A cysteine sat in the middle of this site, the first of the pair in the Cys-x-x-Cys motif typical of glutaredoxins. The target was a bacterial glutaredoxin domain-containing protein, and the binder was a nanobody, numbered here straight along its chain. All the structures and binding outcomes we'll see came from a model, not from measurement.

The target: MNIKIFTAPHCVYCRMTKRFLDMHKVRYEEINVMESKKGYEEMVKKSHQSGVPVVEVGEHIFVGFHTTELAKALGINRSLVEKIKAKIKRKHKD

The starting nanobody: QVQLVESGGGLVQAGDSLRLSCAASGLISRIRSIGWFRQAPGREREFVASILVATGITYGTDSVKGRFAISRDNAKNTMYLQMNSLKPEDTAVYYCAALVDEDSTWYRFYWGQGTQVTVSS

Folding the sequences together gives this model.
């Protein structure tokens, strides 16, 4: 399953999404769309909008930090997702 | 809905200083991060420096550390990049960029048109 995340530098929602993926041991390719014109164009074409983060899981596109929908696409347990989501929010506030 | 206008670029000698400005207008209350990228001929755009609006925390890429300083004047909705000890390798078009919070889950970003900085040896 091909997984990509389209990001910008110092984007808090991008960081929260990457942390969610990292905590679940998900491998992904990161594309910095503010430094890659080709990456930006790919993101816009696939997601039909120009904001970050965007996560591609196979043929599915997720815009924004939405761990419940992303977990469903990745086959991740929902109760564990809620525990991880809470950890991410606590660390982000720090 | 956010407009960014850069100014302050020009032609200078190695070792000189320049101060770039980026004036923001439109829905500026939603800007969460604002900063500078640069693009030299034949190269990909690269991050230079940014400032978080809420906290004032700044970031800068290693190649400009100690030479460039980013600051923001909230009253004027203007961000500045002070560039000291300029080198020929700093030659690039400098772009202002802003990350705008759309719905608390993602950011839209906006670019200025760019300002040319040329450093001759």
């Amino acid at each position: 399953m091909n997984i990509k995340i389209f990001t910008a530098p110092h984007c808090v929602y991008c960081r929260m999404t990457k942390r969610f993926l990292d905590m679940h041991k998900v491998r992904y390719e990161e594309i910095n769309v503010m430094e890659s014109k080709k990456g930006y164009e790919e993101m816009v074409k696939k997601s039909h909008q120009s904001g970050v983060p965007v996560v591609e899981v196979g043929e599915h596109i997720f815009v924004g930090f939405h761990t419940t929908e992303l977990a469903k696409a990745l086959g991740i347990n929902r109760s564990l997702v809620e525990k991880i989501k809470a950890k991410i929010k606590r660390k982000h506030k720090d | 809905q956010v407009q960014l206008v850069e100014s302050g670029g020009g032609l200078v000698q190695a070792g000189d200083s320049l101060r770039l400005s980026c004036a923001a207008s439109g829905l500026i209350s939603r800007i969460r991060s604002i900063g500078w990228f640069r693009q030299a001929p034949g190269r990909e755009r690269e991050f230079v420096a940014s400032i978080l609006v809420a906290t004032g925390i700044t970031y800068g890429t290693d190649s400009v550390k100690g030479r460039f300083a980013i600051s923001r004047d909230n009253a004027k909705n203007t961000m500045y990049l002070q560039m000291n000890s300029l080198k020929p390798e700093d030659t690039a078009v400098y772009y202002c960029a802003a990350l705008v919070d759309e719905d608390s889950t993602w950011y839209r970003f906006y670019w200025g048109q760019g300002t040319q900085v040329t450093v001759s040896s």

At the outset, the binder's CDR3 lay across target Cys11 and Tyr13 and paired its backbone with target Val52 and Phe65. Framework aromatics covered target Met34. Each variant was compared with its parent, the best design up to that point.

## Y107F

As a result of Y107F in CDR3, predicted affinity decreased. The tyrosine had rested against target Cys11, Val12 and Tyr13, with a backbone hydrogen bond to target Val52. Phenylalanine lacks only the hydroxyl, yet it gave no reliable pose, and the contacts didn't reveal why.

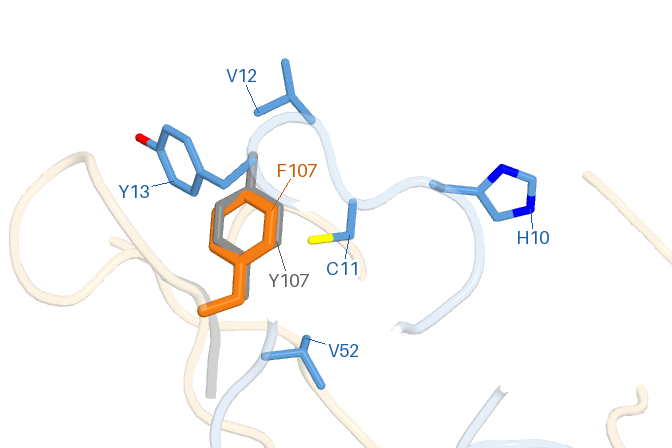
Y107F, with the old side chain gray, the new one orange, and target residues including Cys11, Tyr13 and Val52 blue. Dashes in these pictures mark polar contacts in a single prediction; the description keeps to bonds found in a majority of the models.

## Y107F and R108K

With Y107F and R108K in place, the target was engaged worse than by the parent, in the model. Arg108, also in CDR3, had hydrogen-bonded to target Ser50. Lysine keeps the charge with fewer hydrogen-bonding options, but the pose was uncertain, and Y107F had already lost ground alone.

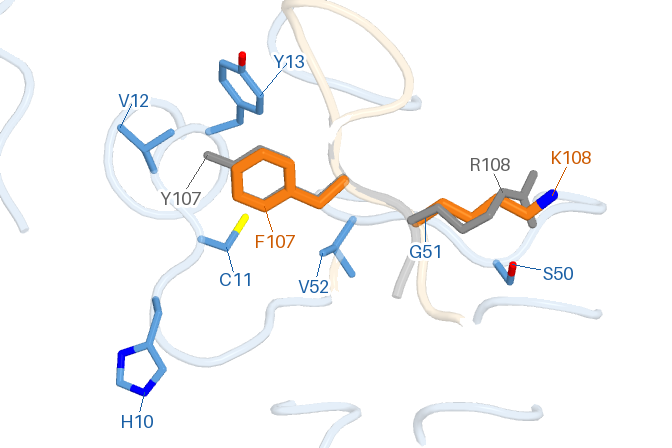
Y107F and R108K near target Tyr13, Ser50 and Val52.

## L99R

The CDR3 variant L99R was set against the parent, and its predicted binding was judged far worse. Leucine had nestled against target Cys11 and Met34. No dependable pose emerged with arginine; presumably a long, charged side chain suited those greasy, sulfur-bearing neighbors poorly.

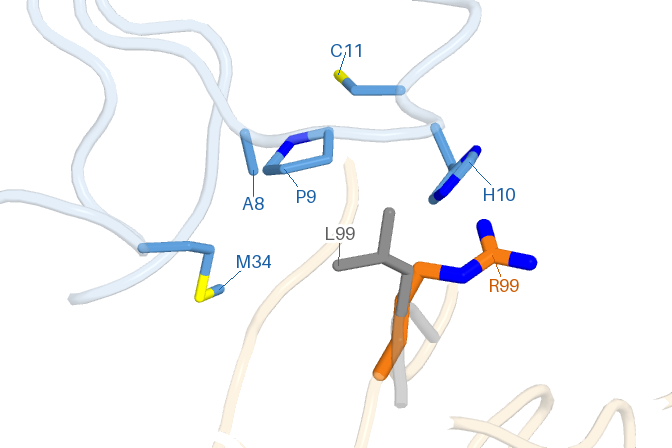
L99R near target Cys11 and Met34.

## Y107R

According to the prediction, the Y107R variant bound far worse than the parent. Again the model couldn't place the binder with confidence. Replacing the ring with a flexible cation probably cost the broad surface that had covered target Cys11, Val12 and Tyr13.

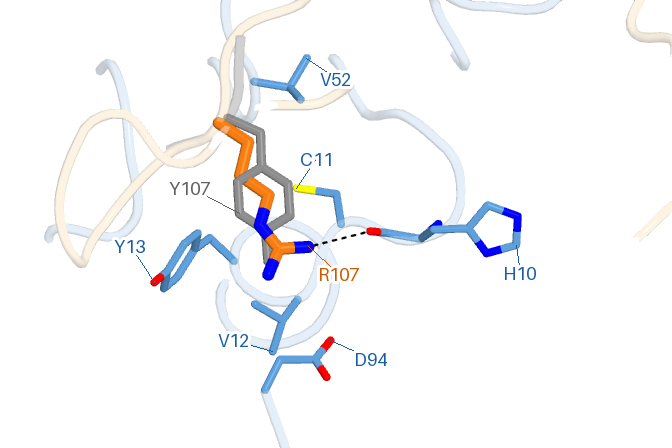
Y107R near target Cys11, Val12 and Tyr13.

## I57T and S104G

Given I57T in CDR2 and S104G in CDR3, the binder was expected to bind more strongly. Position 57 had no lasting target contact either way, and Gly104 kept the backbone hydrogen bond that serine had made to target Tyr13. Glycine may have eased the loop's geometry, but neither mutation was tested alone. Both were carried forward.

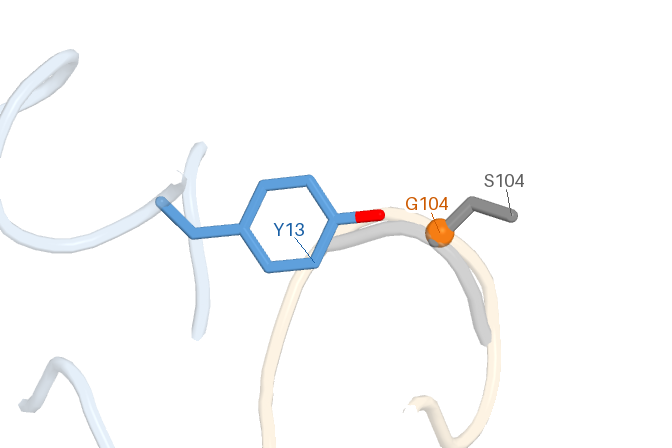
S104G beside target Tyr13.

## R32N and I34V

In the variant with R32N and I34V, both in CDR1, the modelled bond with the target was weaker than in the parent. Arg32 had only grazed target Tyr13, whereas asparagine hydrogen-bonded to the backbone of target His10. Position 34 stayed clear of the target. Binder Ser50 also gained a hydrogen bond to His10, but binder Phe47 left that histidine, and binder Phe37 left target Pro9 and Glu35. So new hydrogen bonds didn't guarantee a net gain.

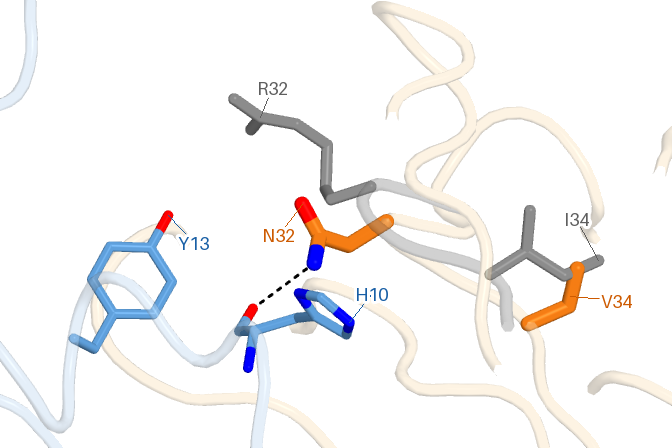
R32N and I34V near target His10 and Tyr13.

## R32N and Y107F

As a result of R32N with Y107F, computed affinity fell. This time Asn32 merely brushed target His10. Phe107 kept the tyrosine's contacts and added target Val12, while binder Leu99 slipped off target Cys11 and binder Thr105 off target Gly64. The result echoed the earlier Y107F loss, though it couldn't be assigned to either mutation.

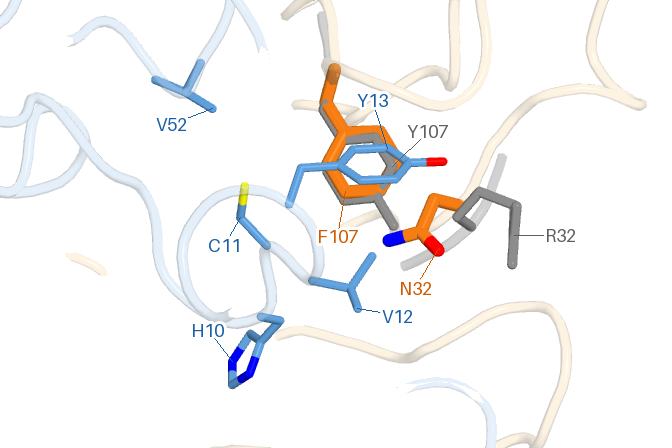
R32N and Y107F near target His10, Cys11 and Tyr13.

## Y59F and R108K

With Y59F in CDR2 and R108K in CDR3, the model had the target engaged far worse than by the parent. Tyr59 had leaned on target His10, and Arg108 by now only skimmed target Ser50 and Gly51. Both mutations reduced hydrogen-bonding capacity, but without a trustworthy pose we couldn't tell which mattered.

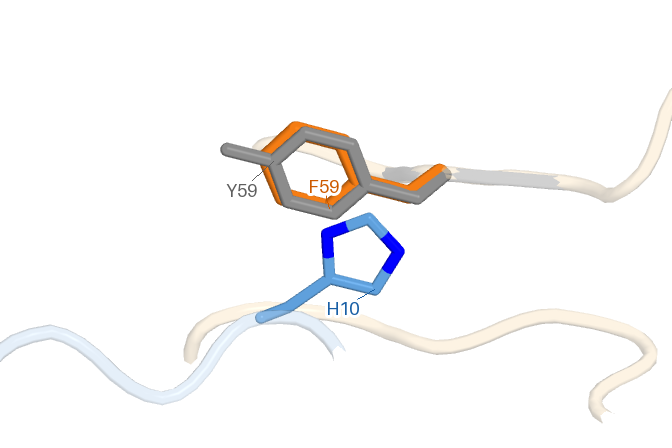
Y59F laid onto the parent's pose, beside target His10.

## L99V and T105S

The variant with L99V and T105S, both in CDR3, was compared with the parent, and its predicted binding came out far worse. Leu99 had touched target Ala8, Cys11 and Met34. Thr105 had lain along target Gly64, Phe65 and His66, pairing backbones with Phe65. Each mutation removed a carbon, which perhaps loosened the packing, though the pose was too uncertain to show it.

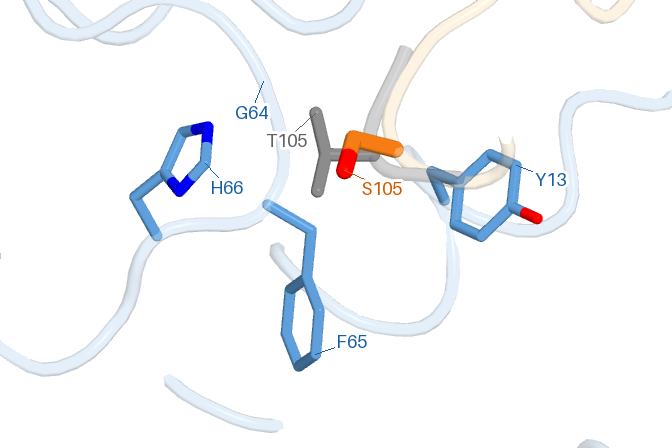
T105S near target Gly64, Phe65 and His66.

## R32N and L52S

According to the prediction, the variant with R32N and the CDR2 mutation L52S bound far better than the parent. Asn32 again hydrogen-bonded to the backbone of target His10. Leu52 had hardly reached target His10 and Asp94, but the smaller serine settled against His10, as did binder Ser33. In the framework, Phe47 moved from His10 to target Met34, and Glu44 met target Lys37.

Small polar residues plausibly made room for the histidine. Notice that R32N had lost with other partners, which suggested that L52S mattered, alone or together with it. The pair was carried forward.

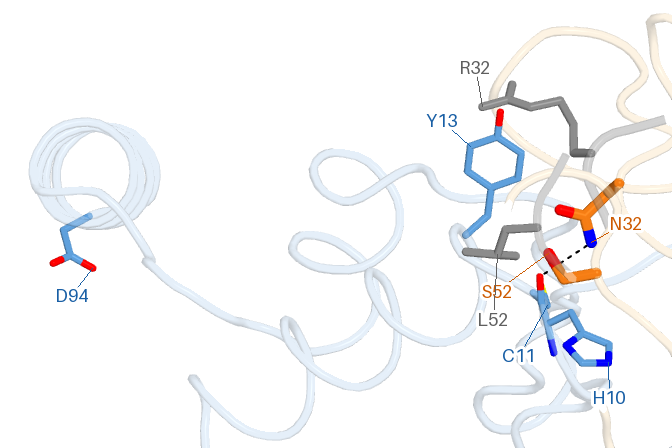
R32N and L52S near target His10, Tyr13 and Asp94.

## D101N

Given D101N in CDR3, the binder was expected to bind less strongly. Aspartate had both hydrogen-bonded to and packed against target Tyr13; asparagine kept only the hydrogen bond. A charged carboxylate is generally the stronger acceptor, which may explain the difference.

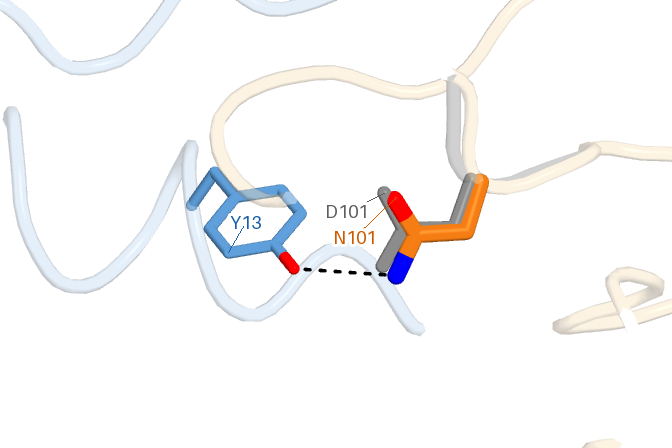
D101N beside target Tyr13.

## N32Q

In the N32Q variant, the predicted bond with the target was weaker than in the parent. Glutamine still reached the backbone of target His10, but binder Trp106 lost touch with target Gly64. The longer amide may have nudged the binder out of position.

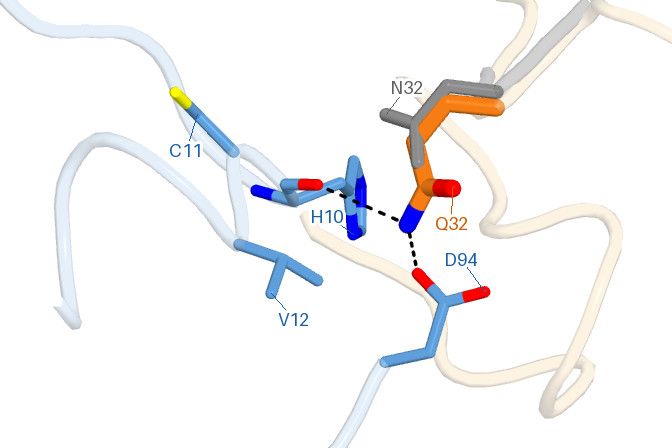
N32Q near target His10 and Cys11.

## E102Q

As a result of E102Q in CDR3, predicted affinity increased. Neither side chain held a steady contact with the target, although binder Tyr107 picked up target Val12. That same contact had appeared with D101N, which lost, so the contacts didn't explain this gain. E102Q was carried forward.

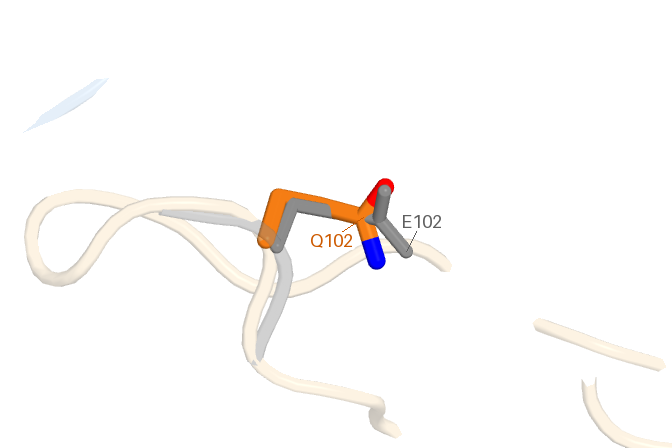
E102Q, with no target residue close enough to be drawn.

## G104P

With G104P in place, the target was engaged far worse than by the parent, the model said. The backbone hydrogen bond to target Tyr13 survived, and binder Thr105 even regained target Gly64. The contacts offered no explanation, but proline's ring may have strained a loop that accommodated serine and glycine.

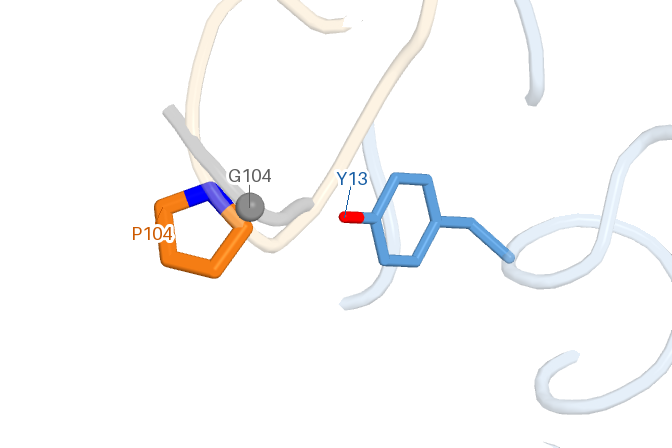
G104P beside target Tyr13.

## Y107N

The Y107N variant was weighed against the parent, and its computed binding was judged far worse. Asparagine kept target Tyr13 and the backbone bond to target Val52, but lost target Cys11 and Val12. Binder Phe109 also lost its backbone bond to target Ser50. A small amide apparently couldn't fill the ring's space.

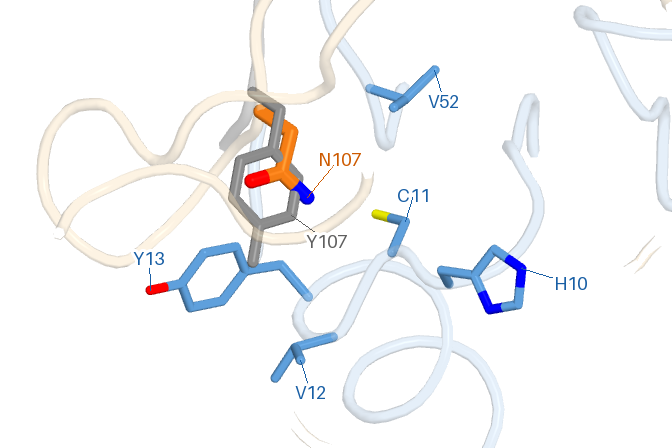
Y107N near target Cys11, Val12, Tyr13 and Val52.

## L99K and Y107F

According to the prediction, the variant with L99K and Y107F bound far worse than the parent. Phe107 kept the tyrosine's contacts. Lys99 gave up leucine's packing on target Met34 and hydrogen-bonded to the backbone of target His10, while binder Asn32 and Ser33 lost their hold on that residue. Lysine may have displaced them, though Y107F could have shared the cost.

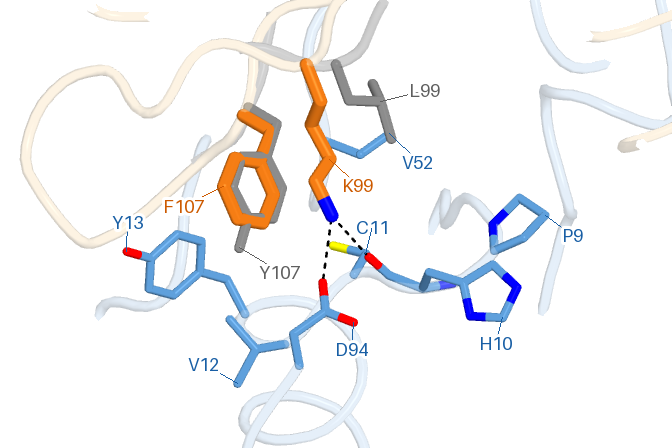
L99K and Y107F near target His10, Cys11 and Tyr13.

## I51L and F109L

Given I51L in CDR2 and F109L in CDR3, the binder was expected to bind far less strongly. Position 51 scarcely met target His10 before or after. Leu109 kept target Met34 and Tyr40, but lost phenylalanine's contact with target Val33 and its backbone bond to target Ser50. Binder Tyr59 also came off target Glu35. Losing the ring seemed the likelier cause, but it wasn't isolated.

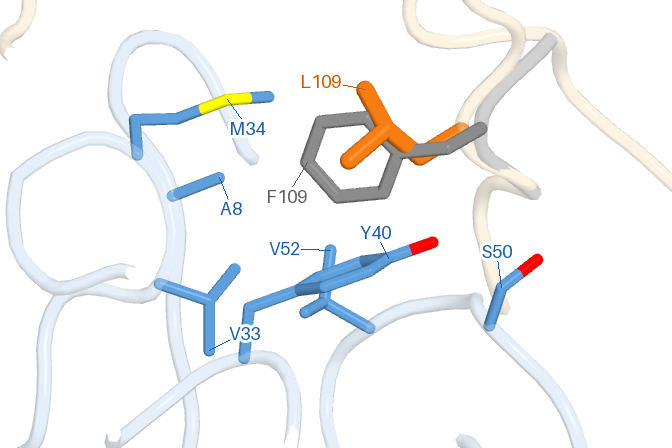
F109L near target Val33, Met34, Tyr40 and Ser50.

## What this target wanted

The best design was the E102Q variant, carrying R32N, L52S, I57T, E102Q and S104G. It had a confidently modelled interface and was predicted to bind far better than the start.

Its sequence: QVQLVESGGGLVQAGDSLRLSCAASGLISRINSIGWFRQAPGREREFVASISVATGTTYGTDSVKGRFAISRDNAKNTMYLQMNSLKPEDTAVYYCAALVDQDGTWYRFYWGQGTQVTVSS

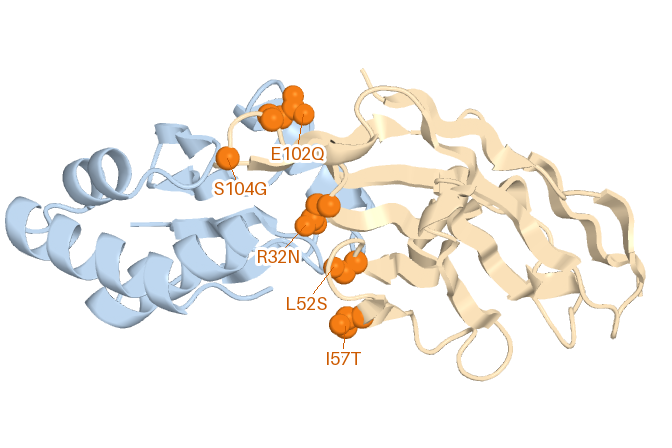
The final complex, with the target pale blue, the binder pale orange and the side chains that differ from the start as orange spheres.

So what did the predictions favor? CDR3 carried much of the interface, pairing the backbones of binder Thr105, Tyr107 and Phe109 with target Phe65, Val52 and Ser50, respectively. The model preferred tyrosine at binder position 107, over target Cys11, Val12 and Tyr13, and aspartate at 101, against that same Tyr13. Target Met34 suited hydrophobic partners: binder Leu99 and Phe109, alongside framework Phe37 and Phe47. Around target His10, the predictions favored small polar side chains, with binder Asn32 and Ser52 together. They also favored neutral glutamine at binder position 102, and glycine at 104 in company with Thr57.

The things to avoid, by the same predictions, were positive charge at binder position 99, replacing Tyr107 even with phenylalanine, neutralizing Asp101, lengthening Asn32 and putting proline at 104. Changes to binder Tyr59, Thr105, Arg108 and Phe109 also fared badly, but only in pairs, so that evidence was less direct.